User: Which surface does this minibinder cover? The target is a nucleotidyltransferase domain-containing protein from Gammaproteobacteria.

Target: MSISHSQSTAETSSANLALARQIIFDKFKGYSVQVYLFGSHARGNARPTSDIDVGILPAEPLPIGLLAEVRDALFESTIPVNIDLVNLSQTDESFKQHILQEAIVWFD

Starting binder: EIILILRLPSGKIVEFRVDLERPRESIEKVIDRLRPIAKSVPPSIVEEAASNLKRQGEKFLKYGKRNEKQFAQNLHDIIASLLAQVPPISQ

Co-folded model of the target and the binder:
Amino acid sequence: MSISHSQSTAETSSANLALARQIIFDKFKGYSVQVYLFGSHARGNARPTSDIDVGILPAEPLPIGLLAEVRDALFESTIPVNIDLVNLSQTDESFKQHILQEAIVWFD
Amino acid sequence: EIILILRLPSGKIVEFRVDLERPRESIEKVIDRLRPIAKSVPPSIVEEAASNLKRQGEKFLKYGKRNEKQFAQNLHDIIASLLAQVPPISQ
């Protein structure tokens, strides 16, 4: 007897993370932005329906509307779970530091 | 109804209400309230924010309830990006 449900769930979550990462990477091309995975996916305790929590740290203010374009691309994609995209440069410093303690770097 | 709570660099809190049954009208009201708050911001930046807010209203009309969370987040981020450019009030 092989594990099929857990393995399938892990494979599906990994595919969702990979697609989300790629969409976000493509949209931020040309901008200096650090991007982090945080929350349950970063902690390793995500459920199949868990949101994908992504934090960004731009080196310079982004054009108005760019973040909305990224969220729209993620919403219009085949990823079946919500992606929370948080601009950490606009959050309280204590919240930002808490996030960064658990975060996994996706790219910089 | 969506309630957006935003903070200016001065520390002042502003609140915007968006009626999901009348998203175009609500967004125009938001834009009208933003103009005097952002009077010191270059007009091209204010226009860019207004254009993006209107685009989000059209997406909400297209996708409906399924898009509500994205709509709220995008409205918040667009407004926050504009308000971040308003200088603090001098004393």
């Amino acid at each position: 007897m092989s594990i099929s449900h857990s393995q399938s769930t892990a494979e599906t979550s990994s595919a969702n993370l990979a697609l989300a990462r790629q969409i976000i990477f493509d949209k931020f091309k040309g901008y200096s932005v650090q991007v982090y995975l945080f929350g349950s996916h970063a902690r390793g305790n995500a459920r199949p329906t868990s949101d994908i929590d992504v934090g960004i740290l731009p080196a310079e203010p982004l054009p108005i509307g760019l973040l909305a374009e990224v969220r729209d691309a993620l919403f219009e994609s085949t990823i079946p779970v919500n992606i929370d995209l948080v601009n950490l440069s606009q959050t309280d410093e204590s919240f930002k530091q808490h996030i960064l303690q658990e975060a996994i770097v996706w790219f910089d | 109804e969506i309630i957006l709570i935003l903070r200016l660099p001065s520390g002042k809190i502003v609140e915007f209400r968006v009626d999901l049954e009348r998203p175009r009208e609500s967004i125009e009201k938001v834009i009208d309230r933003l103009r005097p708050i952002a009077k010191s911001v270059p007009p091209s930046i204010v226009e860019e924010a207004a254009s993006n807010l209107k685009r989000q209203g059209e997406k909400f009309l297209k996708y409906g309830k399924r898009n509500e969370k994205q709509f709220a987040q995008n409205l918040h981020d667009i407004i926050a990006s504009l308000l971040a450019q308003v200088p603090p009030i001098s004393q």

Reply: It covers a target helix bearing Leu67, Ala68, Arg71, Asp72, Phe75 and Glu76, plus Ile64 in a loop and Asp84 on a strand. The binder's second and third helices make the contacts. All structures and effects on binding here are computed, with nothing measured experimentally.

User: What does Lys69→Arg do in the binder's third helix?

Reply: Lys69 forms a salt bridge with target Asp84. The variant ranks far lower, and the model cannot place it reliably. Since the charge is preserved, arginine's larger head may be the difficulty. The start remains the working design.

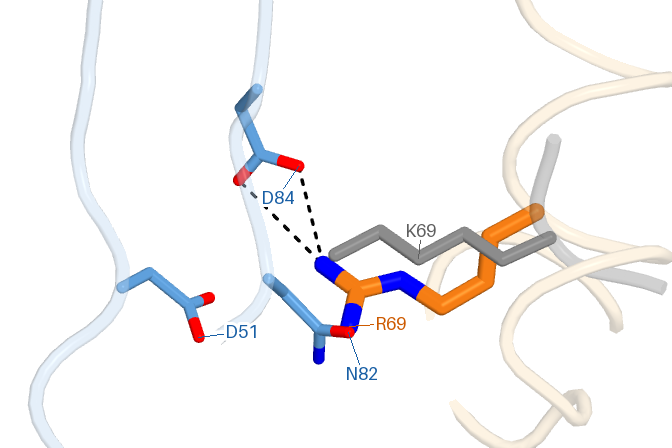
Lys69→Arg, with the old side chain gray, the new one orange, and target Asp51, Asn82 and Asp84 blue. Only one of the repeated predictions is pictured each time, with dashes for its possible hydrogen bonds; a bond that most other predictions lack is treated as absent in the text.

User: And Asn67→Tyr, in the same helix?

Reply: Asn67 only grazes target Phe75. The substitution is predicted to be helpful and enters the working design. Tyrosine lies against target Phe75 and Asp72, and both it and binder Gln70 gain hydrogen bonds to Asp72. The ring probably fills space that asparagine leaves open.

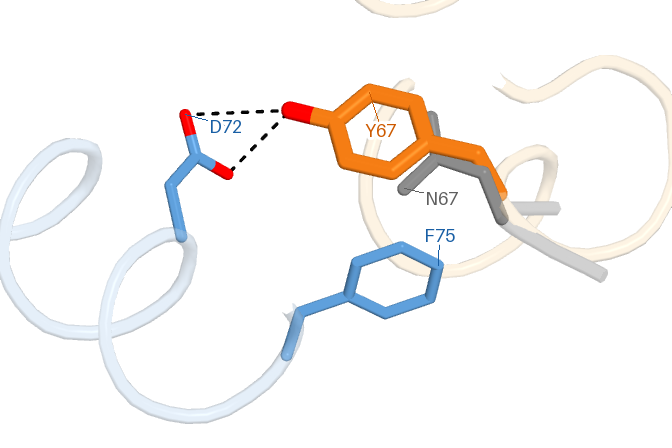
Asn67→Tyr beside target Asp72 and Phe75.

User: What about Tyr67→Val?

Reply: This replaces the ring touching target Asp72 and Phe75. The variant is less likely to bind, by the model. Valine reaches only Phe75, and binder Tyr63 and Gln70 lose hydrogen bonds to the target, suggesting that it is too short to support this patch.

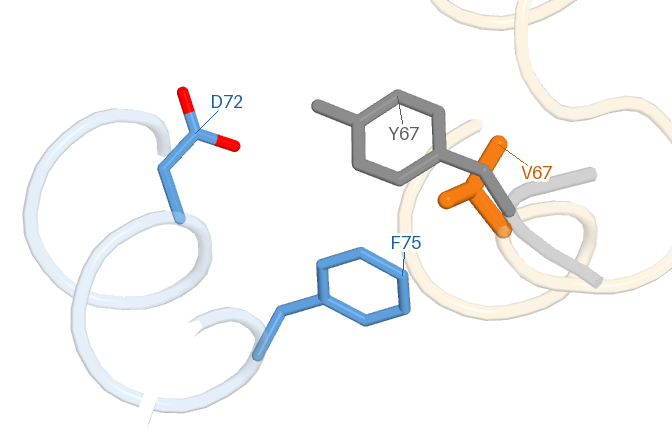
Tyr67→Val beside target Asp72 and Phe75.

User: And Tyr67→Phe?

Reply: Tyrosine's hydroxyl bonds to target Asp72. Without it, the design ranks about the same, and tyrosine stays. Phenylalanine still rests on target Phe75, so the ring appears to matter more than the hydrogen bond.

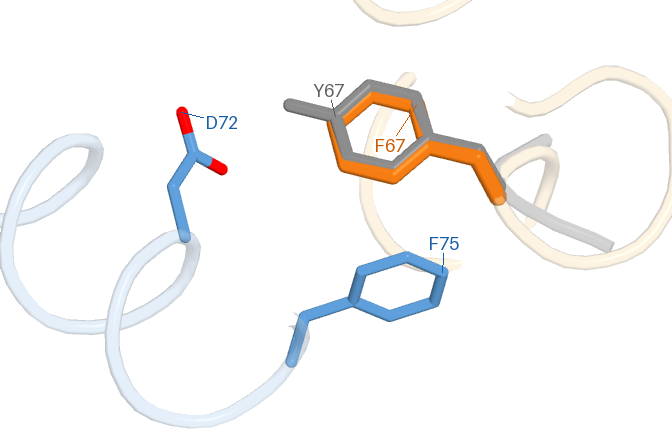
Tyr67→Phe with target Asp72 and Phe75.

User: How does Glu48→Leu fare in the second helix?

Reply: Glu48 brushes target Pro63 and Ile64. The variant ranks higher and becomes the working design. Leucine settles against Ile64, whose hydrocarbon side chain probably suits a nonpolar neighbor better than a charged one.

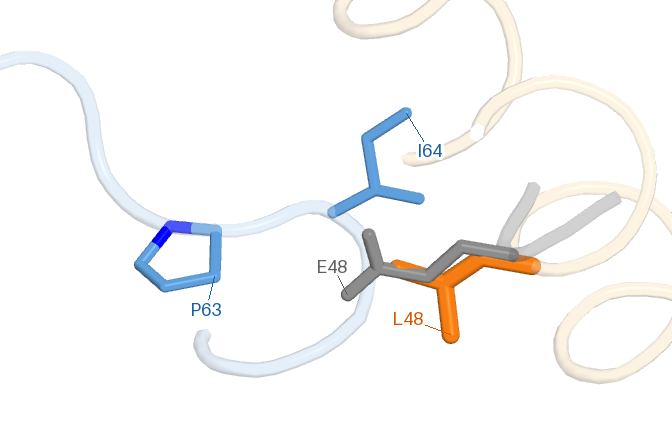
Glu48→Leu near target Pro63 and Ile64.

User: What about Asn52→Tyr, one turn along?

Reply: Asn52 scarcely meets target Ile64 and Gly65. The substitution is predicted to be harmless but is not kept. Tyrosine contacts both and hydrogen-bonds to target Glu69, which also pairs with binder Arg55. However, binder Leu48 leaves Ile64, perhaps cancelling the gains.

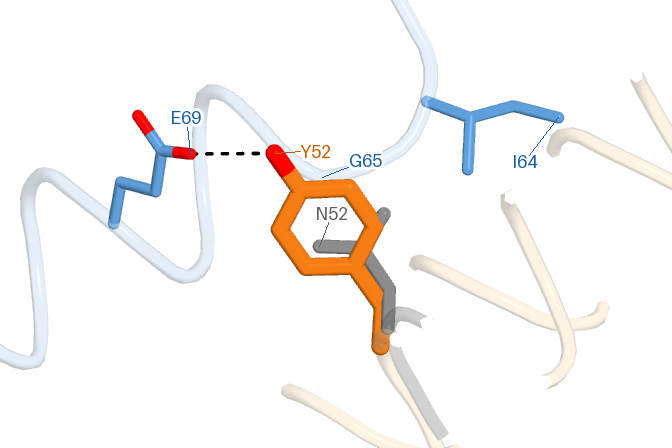
Asn52→Tyr with target Ile64, Gly65 and Glu69.

User: And Asp77→Gln in the third helix?

Reply: Asp77 makes a salt bridge with target Arg71. The ranking hardly moves, so aspartate stays. Glutamine trades that bridge for contact with target Leu67, suggesting that this charge pair is dispensable.

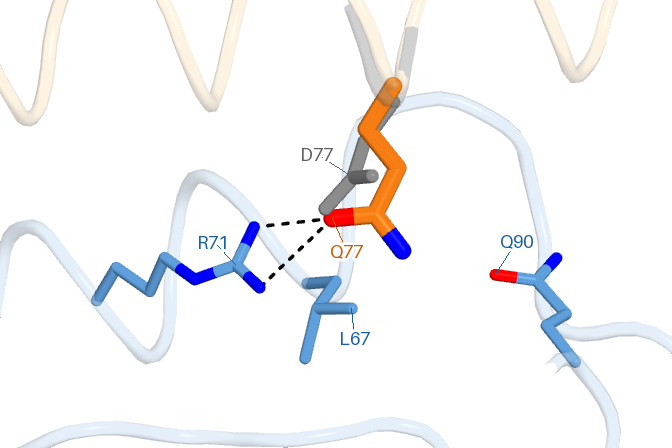
Asp77→Gln with target Leu67, Arg71 and Gln90.

User: What happens with Ala49→Tyr in the second helix?

Reply: Ala49 sits against target Ile64. The variant is far less likely to bind, by the model. Tyrosine still touches Ile64, but despite gains elsewhere, binder Gln56 loses its hydrogen bond to target Asp72, and binder Gln70 loses hold of target Arg71. The added bulk may shift the binder out of position.

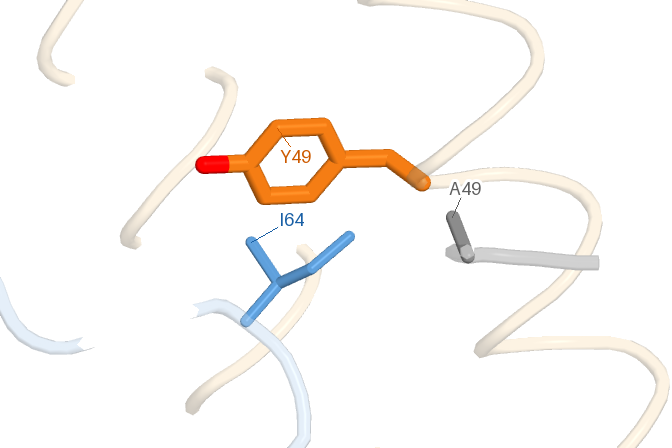
Ala49→Tyr beside target Ile64.

User: And Lys59→Leu, farther along that helix?

Reply: Lys59 forms salt bridges with target Asp72 and Glu76. Replacing it is predicted to be harmful. Leucine hardly reaches Asp72, and although binder Arg55 now pairs with that residue, the two acids probably favor a positive charge between them.

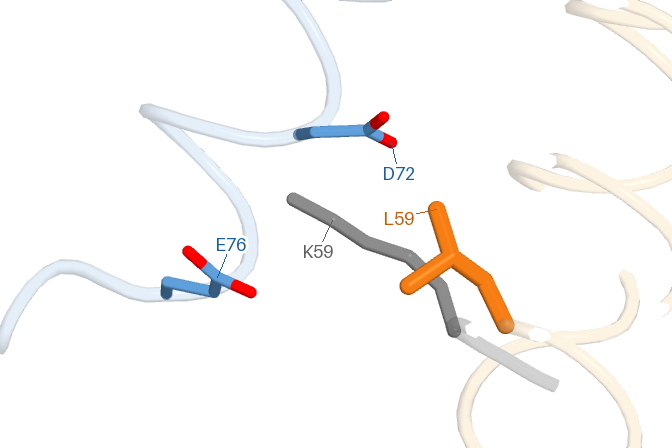
Lys59→Leu with target Asp72 and Glu76.

User: What does Gln85→Ile do?

Reply: Gln85, in the third helix, skims target Ile64. The variant ranks about level and is set aside. Isoleucine finds no lasting target contact, so the position seems peripheral.

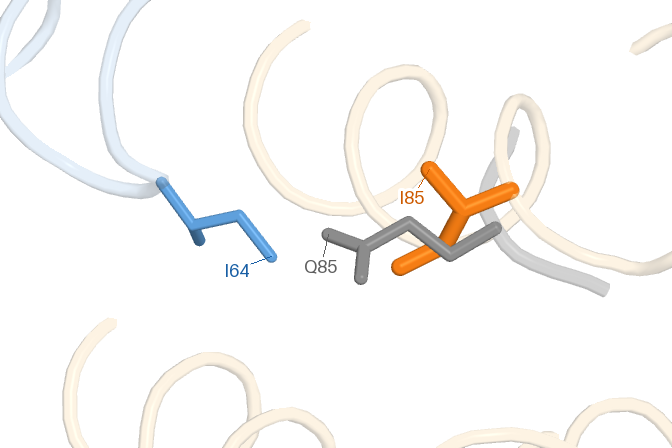
Gln85→Ile with target Ile64.

User: How about Asp77→Tyr?

Reply: This again removes the aspartate paired with target Arg71. It is predicted to be harmless, and the working design is unchanged. Tyrosine lies against target Gly65, Leu67 and Ala68 and hydrogen-bonds to nearby backbone, while binder Lys59 loses its bridge to target Asp72. Gains and losses may balance.

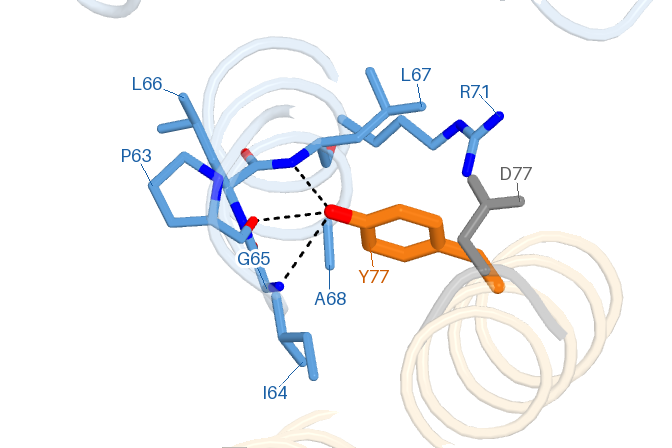
Asp77→Tyr with target Pro63 through Ala68, and Arg71.

User: And Leu82→Phe, also in the third helix?

Reply: Leu82 makes only glancing contact with target Ile64. The rank is essentially unchanged, and leucine stays. Phenylalanine touches Ile64 just as lightly, so its ring apparently adds little.

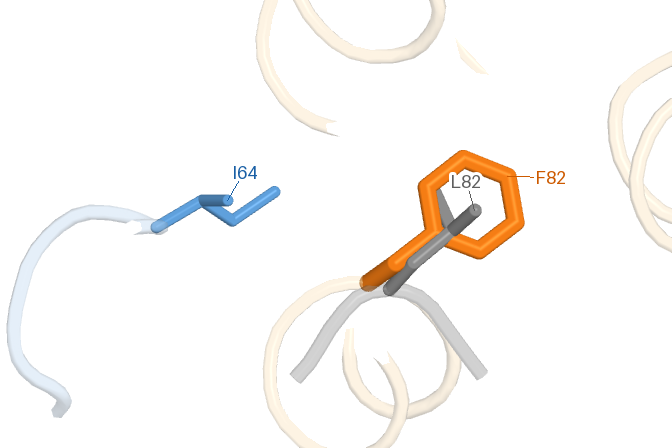
Leu82→Phe near target Ile64.

User: What about Lys59→His?

Reply: Lysine spans target Asp72 and Glu76. With histidine, the design ranks lower. The ring hydrogen-bonds to Asp72 but makes neither salt bridge. Shorter and mostly neutral, it probably lacks the same reach and charge that leucine does.

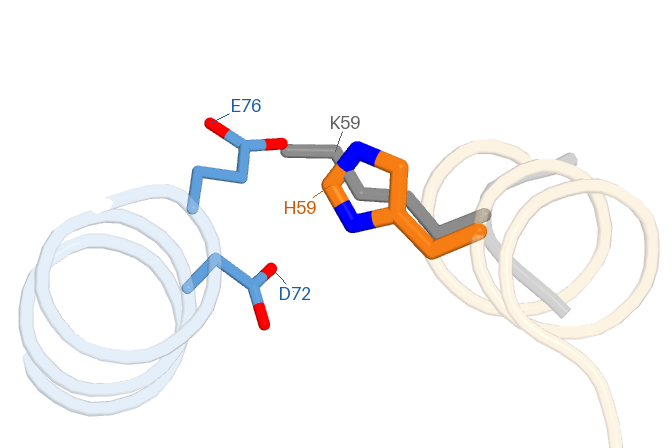
Lys59→His with target Asp72 and Glu76.

User: How does Asn74→Trp fare?

Reply: Asn74, in the third helix, rests on target Ala68 and hydrogen-bonds to target Arg71 and Asp72. The substitution is predicted to be very harmful. No dependable bound arrangement emerges, plausibly because tryptophan cannot fit this snug polar site.

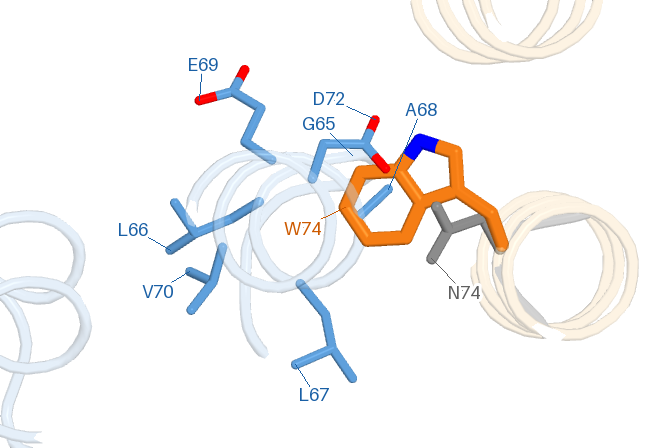
Asn74→Trp laid onto the working design's pose, with target Gly65 through Val70, and Asp72.

User: And Asn74→Asp?

Reply: Asparagine's amide bonds to both target Arg71 and Asp72. This variant is less likely to bind, by the model. Aspartate forms a salt bridge with Arg71 but puts negative charge beside Asp72, and binder Gln56, Lys59 and Tyr63 each lose a polar contact. Repulsion probably outweighs the new pairing.

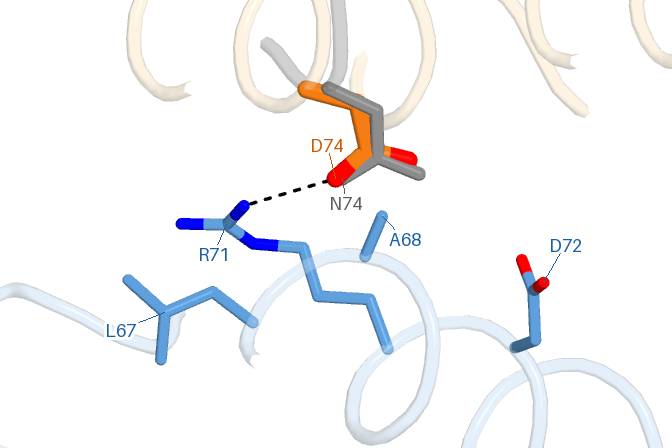
Asn74→Asp with target Leu67, Ala68, Arg71 and Asp72.

User: What does Gln70→Ile do, one turn earlier?

Reply: Gln70 touches target Arg71 and Phe75, with hydrogen bonds to the Arg71 backbone and target Asp72. The variant ranks higher and becomes the working design. Isoleucine gives up those bonds but keeps the packing, while binder Gln73 gains a hydrogen bond to Arg71. A nonpolar side chain may better suit Phe75 and the hydrocarbon stem of Arg71.

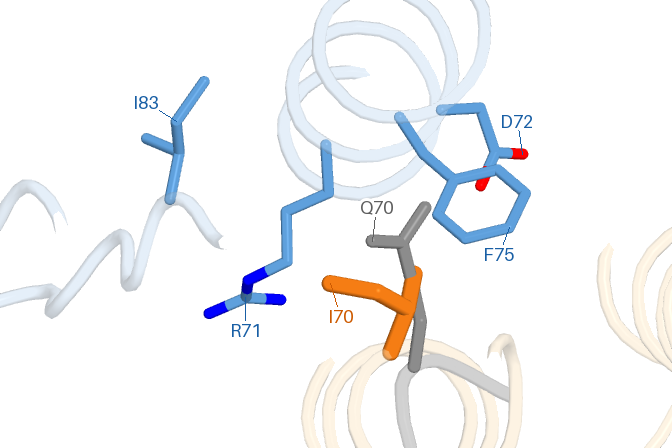
Gln70→Ile with target Arg71, Asp72, Phe75 and Ile83.

User: Which design ranks highest overall?

Reply: The one combining Glu48→Leu, Asn67→Tyr and Gln70→Ile. It ranks far higher than the start, and its interface is predicted with confidence.

Final binder: EIILILRLPSGKIVEFRVDLERPRESIEKVIDRLRPIAKSVPPSIVELAASNLKRQGEKFLKYGKRYEKIFAQNLHDIIASLLAQVPPISQ

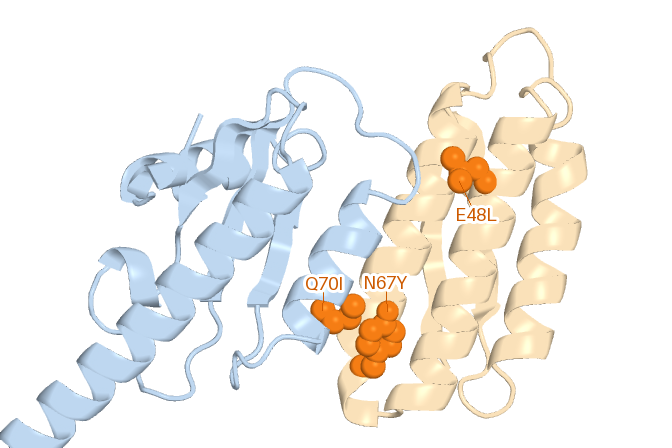
The final complex, with the target pale blue, the binder pale orange and side chains that differ from the start as orange spheres.

User: What does this target want from a binder?

Reply: The predictions favor nonpolar packing on either side of a polar center. Target Phe75 is best met by an aromatic ring at binder position 67 and isoleucine at 70. Target Ile64 suits leucine at binder position 48 and a small residue at 49.

For the charged target residues Arg71, Asp72 and Glu76, the predictions favor the binder's neutral Asn74 and positive Lys59, while target Asp84 pairs with binder Lys69. Binder Gln56 and Tyr63 add modelled hydrogen bonds, though no variant tests them.

Binder positions 52, 77, 82 and 85 tolerate the substitutions tried without gaining from them. The changes to avoid, by the model, are bulk at 49 or 74, negative charge at 74, losing the ring at 67 or the charge at 59, and arginine at 69.